The target was a DUF448 domain-containing protein from Arsenicicoccus cauae.

Target sequence: MGQSGPATTASSSAPGPSRTCVGCRGVGDRAALLRVVAEPDERGSLHVVPDPRRRRAGRGAWLHPDPACLDLAVRRKAFGRALRAEVTTDVAALRAWVESEHDRS

Starting minibinder sequence: SPMLRRLEKFKRENPNVTRKELKEYIKEVKKELAREQKIGDKMWKNAIEKGESMEDVEDQDDVVTNVDIYVNMLKEELQ

A model of the two together, with the target as the first chain:
Amino acid sequence: MGQSGPATTASSSAPGPSRTCVGCRGVGDRAALLRVVAEPDERGSLHVVPDPRRRRAGRGAWLHPDPACLDLAVRRKAFGRALRAEVTTDVAALRAWVESEHDRS
Amino acid sequence: SPMLRRLEKFKRENPNVTRKELKEYIKEVKKELAREQKIGDKMWKNAIEKGESMEDVEDQDDVVTNVDIYVNMLKEELQ
Repeated sequence: MGQSGPATTASSSAPGPSRTCVGCRGVGDRAALLRVVAEPDERGSLHVVPDPRRRRAGRGAWLHPDPACLDLAVRRKAFGRALRAEVTTDVAALRAWVESEHDRS
Repeated sequence: SPMLRRLEKFKRENPNVTRKELKEYIKEVKKELAREQKIGDKMWKNAIEKGESMEDVEDQDDVVTNVDIYVNMLKEELQ
């Protein structure tokens, strides 16, 4: 009954720039999406890491902070294409962050 | 999603598209993807060299992401 009831025009007027989640392919406010970047480990292997404060250097991609969206992005191999980088398939650190954030919402 | 709407428009306008024709269309959209990537790479290089805000680069990266999504939606139609 709430915001999805009678046709209202207000639901699409969120302020600020929009970004596309690489997982679900849906559009969200940049402010509500998690930025992720490729970052080398000690051996030089690139991993996808969360950048919730938007301070990490490099090209970024955007993801709903939701385990379902992370699963979709992994399955679709979306991070490498979006980040223009050969990233490992190991997203354990990103998953731990996303699961922690999701549980607090 | 904008790319879902783009896909539905394509399907409505091309209800009898053959598999061969769809493969050729995917090749054309991949050319669009390559053009948008090149624009984004130039913007990235300029932003780094001049120390400018990355916001315009992020906007262009989102354009690239959407075209890549569309390519993959079309490939799923071949499945």

All structures and all effects of mutation described here were inferred by computation, not measured.

The first mutant changed the binder's isoleucine 69 to leucine, in helix 3, and the predicted effect was negative. Both side chains rested against the target's Arg25, which the binder's Met3 now also touched. Isoleucine's branching near the backbone may have fitted this spot better, but the contacts gave no clear reason. The starting design remained the running best.

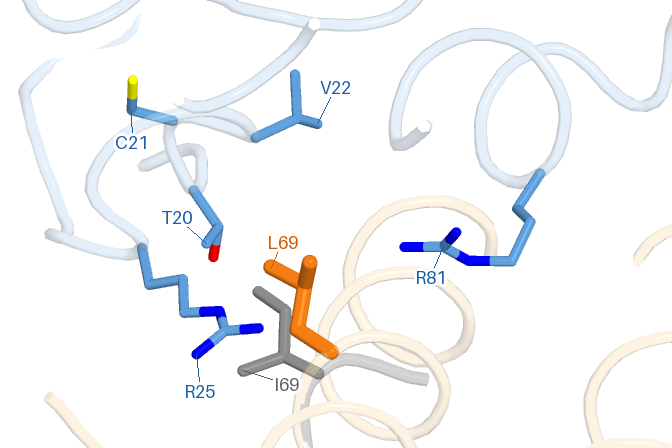
Isoleucine 69 to leucine near the target's Val22, Arg25 and Arg81, with the old side chain gray, the new one orange and target residues blue. Each close-up shows one of several predicted models, with close polar atoms joined by dashes; a bond that most other predictions lack is treated as absent in the text.

Changing aspartate 59 to tryptophan and aspartate 62 to histidine, both in helix 3, was predicted to be very harmful. Asp59 had formed a salt bridge with the target's Arg19, while Asp62 lay against that arginine and hydrogen bonded to the target's Thr20, including its backbone. Neither replacement could be placed reliably. Exchanging two small acids for rings probably disrupted this polar patch, though their effects could not be separated.

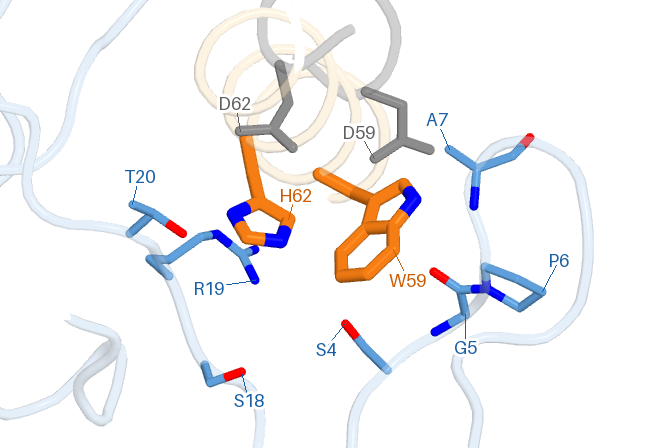
Aspartate 59 to tryptophan and aspartate 62 to histidine, with the target's Ser18, Arg19 and Thr20.

With glutamate 58 to isoleucine, also in helix 3, the modelled interaction became much weaker. Glu58 had made salt bridges with the target's Arg19 and Arg30, whereas isoleucine only leaned on the target's Trp62. A hydrophobic contact was apparently a poor substitute for a polar group that could reach the arginines.

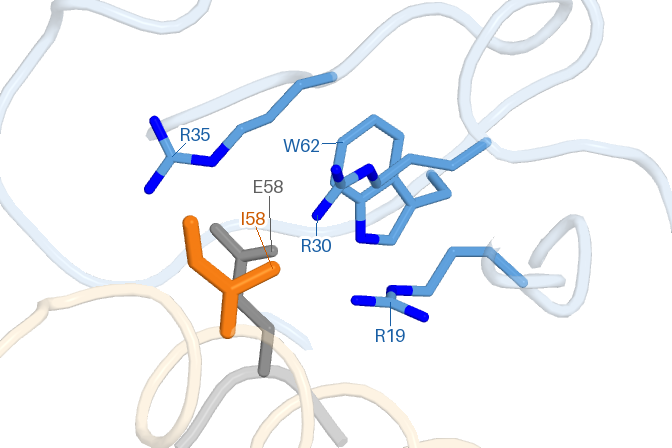
Glutamate 58 to isoleucine among the target's Arg19, Arg30, Arg35 and Trp62.

The mutation of asparagine 72 to glutamine, further along helix 3, was predicted to be helpful. Asparagine had only grazed the target's Arg25 and Arg81, but glutamine settled against Arg81. Its extra methylene probably supplied the necessary reach while preserving a polar tip. This mutant became the running best.

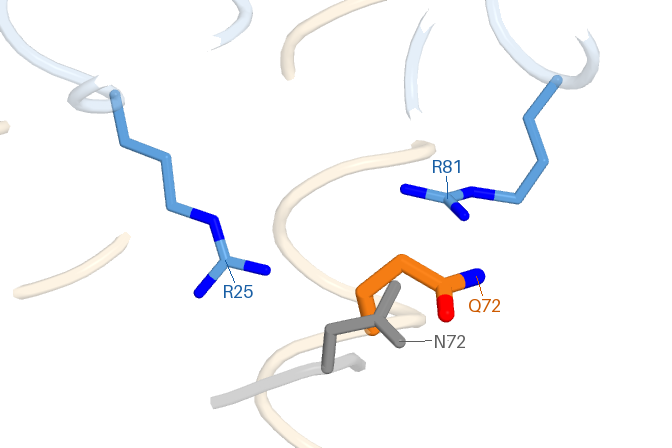
Asparagine 72 to glutamine beside the target's Arg25 and Arg81.

One helical turn away, aspartate 68 to histidine had a strongly negative predicted effect. Aspartate had both lain against the target's Arg81 and formed a salt bridge with it. Histidine kept the touch but lost the charge pairing, and the binder's Met73 left the target's Arg25. Mere contact with Arg81 seemed insufficient at this position.

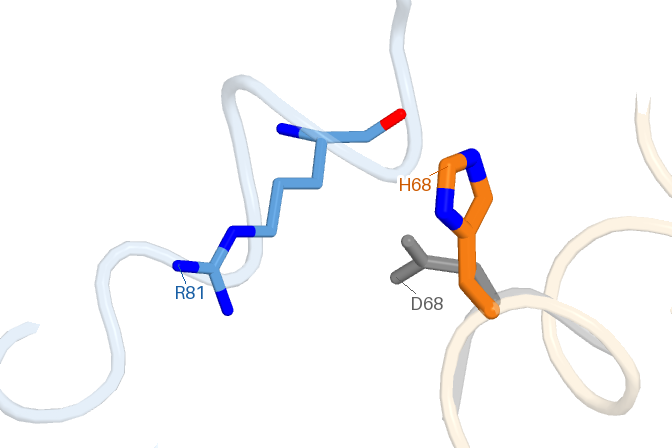
Aspartate 68 to histidine next to the target's Arg81.

The next mutant combined aspartate 59 to leucine with aspartate 68 to alanine, and its modelled interaction was far weaker. Leu59 still touched the target's Arg19 and Ala68 its Arg81, but both salt bridges were gone. So were those from the binder's Glu55 to the target's Arg30 and from Glu58 to Arg54, both present in the running best. New contacts with Arg81 from the binder's Leu33 and Gln37 evidently did not compensate. Either mutation, or both, could have been responsible.

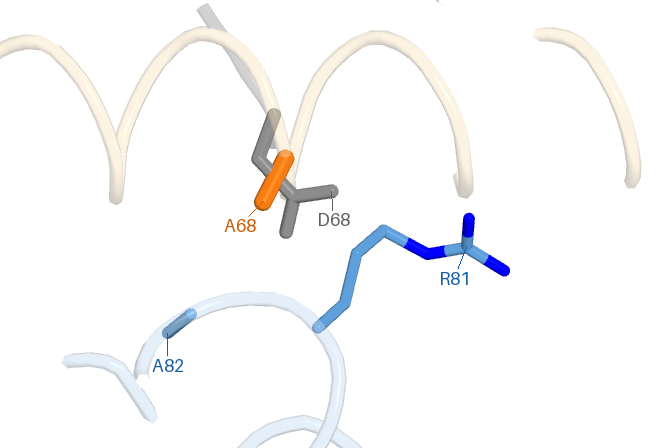
Aspartate 68 to alanine, with the target's Arg81 and Ala82.

In helix 2, glutamine 37 to leucine was predicted to be harmful. Leucine lay against the target's Arg84 as glutamine had, but the neighboring binder residue Asp41 lost its salt bridge to that arginine. The binder's Glu55 and Glu58 also lost their links to the target's Arg30 and Arg54. A polar side chain at 37 may have helped keep Arg84 positioned for Asp41.

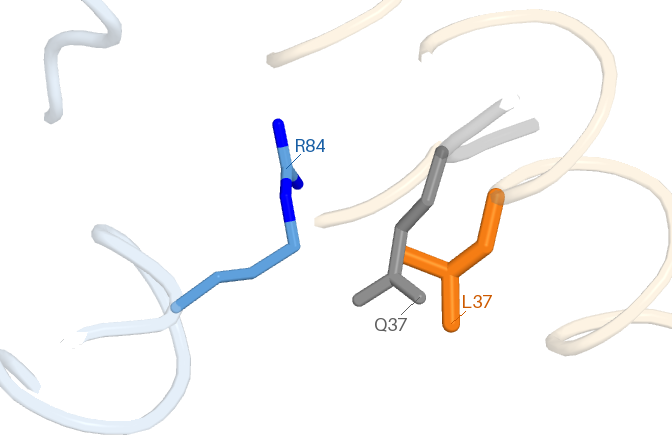
Glutamine 37 to leucine beside the target's Arg84.

Pairing glutamine 37 to isoleucine with glutamate 58 to asparagine greatly weakened the modelled interaction. Ile37 touched the target's Arg84, and the binder's Asp41 again lost its bridge there. Asn58 stayed against the target's Trp62 but traded salt bridges with Arg19, Arg30 and Arg54 for a hydrogen bond to Arg35. Both sites lost charge pairing, so neither mutation could be singled out.

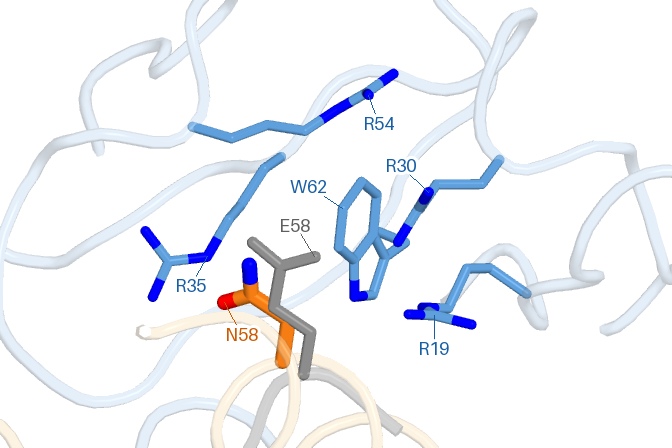
Glutamate 58 to asparagine among the target's Arg19, Arg30, Arg35, Arg54 and Trp62.

The predicted effect of glutamate 58 to leucine alone was strongly negative. Leucine rested on the target's Arg35 and Trp62 without any of glutamate's salt bridges, and the binder's Asn66 fitted less closely against the target's Thr20. As with isoleucine, a purely hydrocarbon side chain seemed ill suited to this cluster of arginines.

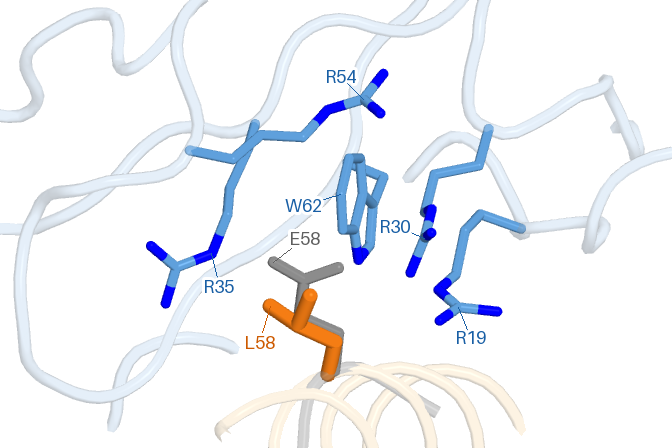
Glutamate 58 to leucine, with the target's Arg19, Arg30, Arg35, Arg54 and Trp62.

Glutamate 58 to glutamine was predicted to be harmless, with no clear gain, so the running best stood. Glutamine also gave up the salt bridges and lay against the target's Arg35 and Trp62, but unlike leucine it hydrogen bonded to the backbone of the target's Arg54. The negative charge therefore appeared dispensable, provided the side chain kept glutamate's length and could form hydrogen bonds.

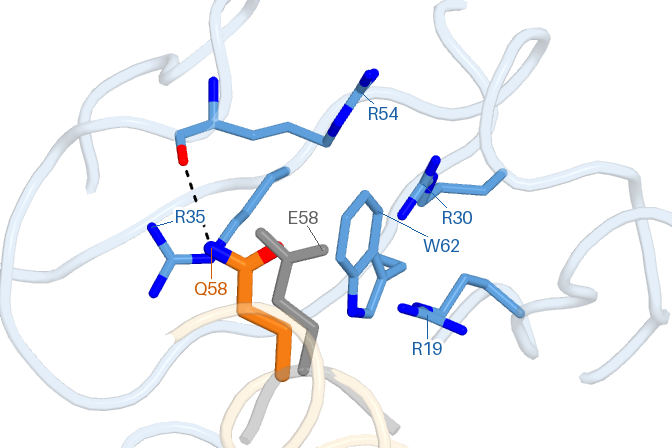
Glutamate 58 to glutamine, with the target's Arg19, Arg30, Arg35, Arg54 and Trp62.

A mutant carrying glutamate 58 to serine and aspartate 68 to tryptophan was predicted to be very harmful. The short serine made only a hydrogen bond to the target's Arg19. Trp68 lay across the target's Ala78 and Arg81 without a salt bridge, and the binder's Gln72 lost its contact with Arg81. The binder's Glu55 and Asp61 gained salt bridges, but these apparently could not offset the combined losses.

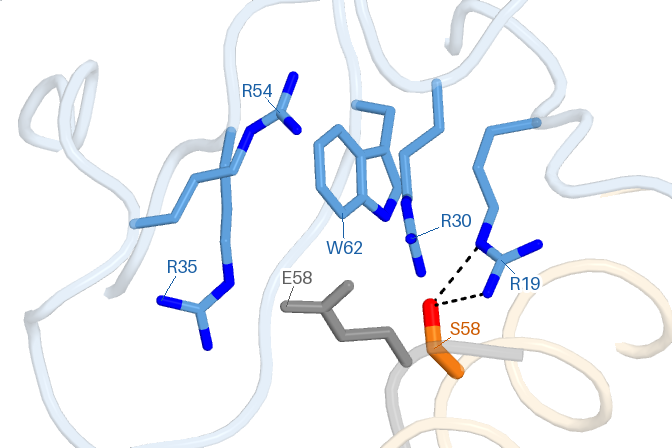
Glutamate 58 to serine among the target's Arg19, Arg30, Arg35, Arg54 and Trp62.

When the mutation was threonine 65 to valine, in helix 3, the modelled interaction grew stronger. Threonine had only brushed the target's Thr20, Val22 and Ala82, whereas valine sat against Thr20. Replacing a hydroxyl with a methyl group probably suited this small, fairly nonpolar patch. Other contacts shifted in both directions: the binder's Asp61 gained a salt bridge to the target's Arg59 and Asp62 a hydrogen bond to Thr20, while Glu55 and Glu58 lost bridges to Arg30 and Arg54. Val65 joined Gln72 in the running best.

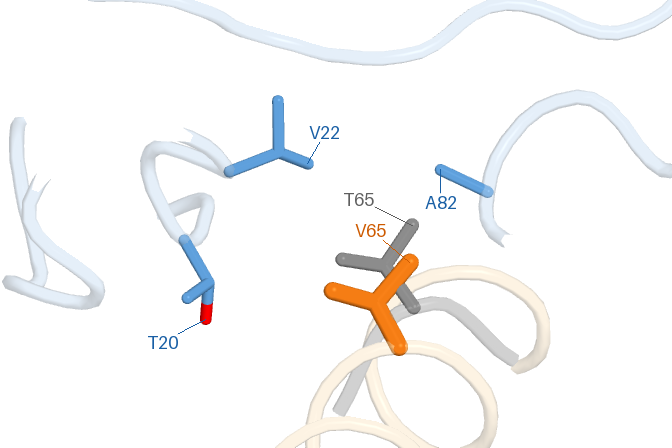
Threonine 65 to valine near the target's Thr20, Val22 and Ala82.

Leucine 4 to arginine in helix 1, together with tryptophan 44 to arginine in helix 2, had a positive predicted effect. Leu4 had made no consistent target contact, and Arg4 lay near the target's Arg25. Trp44 had covered the target's Gly58 and Arg59, and Arg44 kept the contact with Arg59. Both mutations brought positive charges together, which is ordinarily unfavorable, so the contacts did not explain the gain. Neither was tested alone, and both entered the running best.

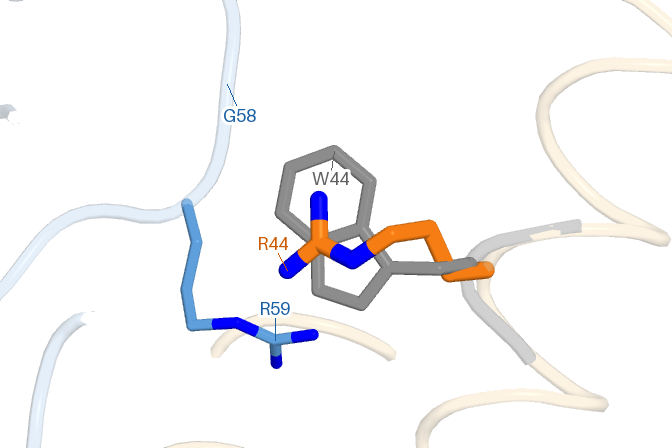
Tryptophan 44 to arginine beside the target's Gly58 and Arg59.

Reversing a charge in helix 3, glutamate 55 to lysine left the modelled interaction about the same and was not kept. The salt bridge to the target's Arg30 disappeared, and lysine scarcely reached its Arg19. Meanwhile, the binder's Glu58 settled against the target's Arg19 and Trp62. The Glu55 bridge, which had come and gone in earlier mutants, probably contributed little.

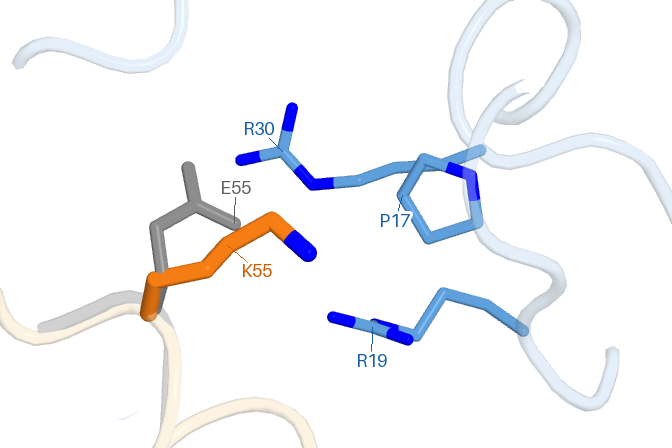
Glutamate 55 to lysine, with the target's Pro17, Arg19 and Arg30.

Lysine 27 to glutamate in helix 2, combined with aspartate 62 to asparagine, was predicted to be harmless but no improvement. Neither residue at 27 made lasting contact with the target. Asn62 stayed against the target's Arg19 and kept the hydrogen bond to the Thr20 backbone, though it lost the other bond to Thr20. Among nearby shifts, the binder's Val65 left Thr20 and its Arg44 hydrogen bonded to the backbone of the target's Gly58. Size and backbone bonding may have mattered more than charge at 62. The running best was unchanged.

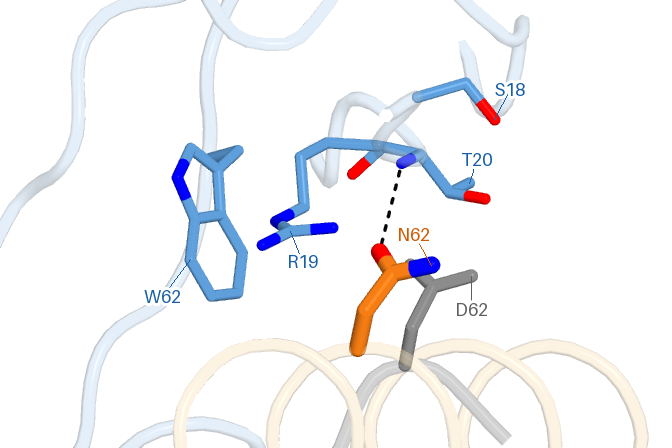
Aspartate 62 to asparagine near the target's Ser18, Arg19, Thr20 and Trp62.

For glutamate 58 to arginine with glutamate 76 to aspartate, at the far end of helix 3, the predicted effect was strongly negative. Asp76 preserved the salt bridge to the target's Arg25. Arg58 hydrogen bonded to the target's Arg54 backbone, as glutamine had, but lost the bridge to Arg30 and placed a positive charge beside Arg35. The binder's Asp61, Asp62 and Val65 also lost contacts. Repulsion at 58 was a plausible cause, although that mutation was not isolated.

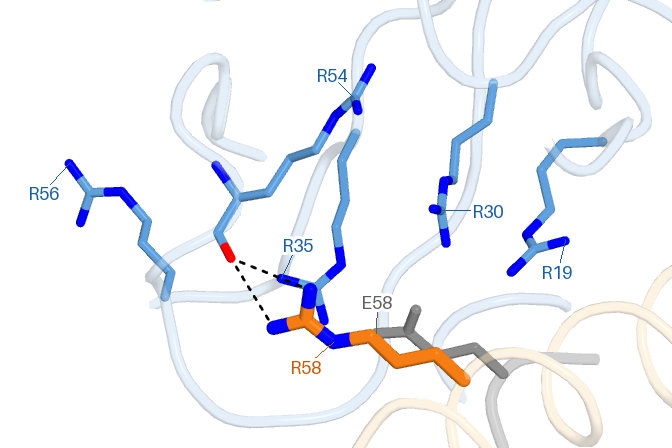
Glutamate 58 to arginine among the target's Arg19, Arg30, Arg35, Arg54 and Arg56.

Combining aspartate 59 to asparagine with glutamate 76 to aspartate had an essentially neutral predicted effect, and neither was adopted. Asn59 replaced the salt bridge to the target's Arg19 with a hydrogen bond. Asp76 now hardly reached the target's Arg25, the binder's Met73 lost contact there, and its Glu58 switched from the target's Arg30 to Arg35. A small polar residue seemed sufficient at 59, and the tolerance of Asp76 here cast further suspicion on Arg58 in the preceding mutant.

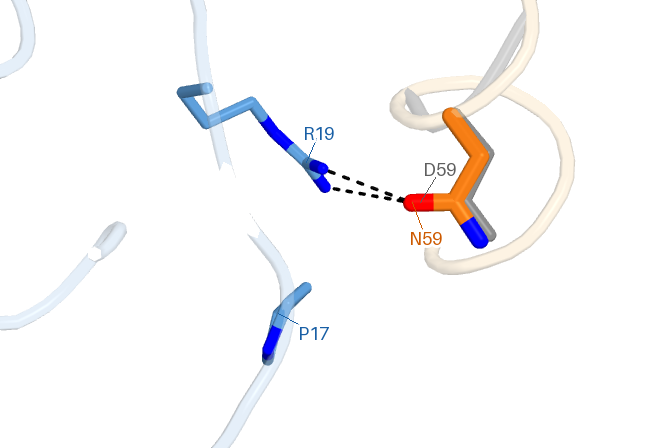
Aspartate 59 to asparagine beside the target's Pro17 and Arg19.

With glutamine 72 to glutamate, the modelled interaction was little changed, and the running best kept glutamine. Glutamate lay against the target's Arg81 in the same way and added a salt bridge. Since the shorter asparagine had fared worse than glutamine, reach seemed more important here than charge, perhaps because the binder's Asp68 already paired with Arg81.

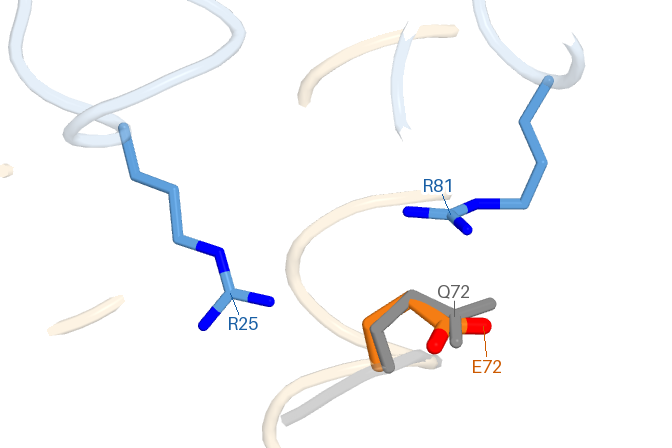
Glutamine 72 to glutamate, with the target's Arg25 and Arg81.

The best design overall carried asparagine 72 to glutamine, threonine 65 to valine, leucine 4 to arginine and tryptophan 44 to arginine. Its interface was predicted with confidence, and its modelled interaction was much stronger than that of the starting design.

Final minibinder sequence: SPMRRRLEKFKRENPNVTRKELKEYIKEVKKELAREQKIGDKMRKNAIEKGESMEDVEDQDDVVVNVDIYVQMLKEELQ

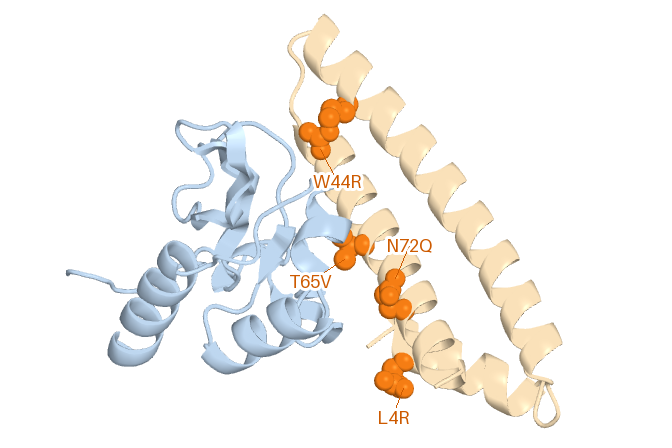
The final complex, with the target pale blue, the binder pale orange and side chains that differ from the start as orange spheres.

Against this arginine-rich target, the predictions favored a binder whose helix 3 carried most of the interface through acidic and polar side chains. Position 68 was best left as aspartate, paired with the target's Arg81. Position 58 called for the length and polarity of glutamate or glutamine. Positions 59 and 62, at the target's Arg19 and Thr20, suited aspartate and tolerated asparagine in double mutants. Close fit appeared to count further along the helix, with valine at 65 against the target's Thr20 and Ala82, isoleucine at 69 against Arg25, and glutamine or glutamate at 72 against Arg81.

In helix 2, the predictions favored glutamine at 37, beside the salt bridge from the binder's Asp41 to the target's Arg84. They also favored arginines at 4 and 44 as a pair, for reasons that remained unclear. The changes to avoid were hydrophobic residues at 37 or 58, leucine at 69 and loss of the acid at 68. On the less certain evidence of double mutants, so were short or positive side chains at 58, hydrophobic ones at 59 and histidine at 62.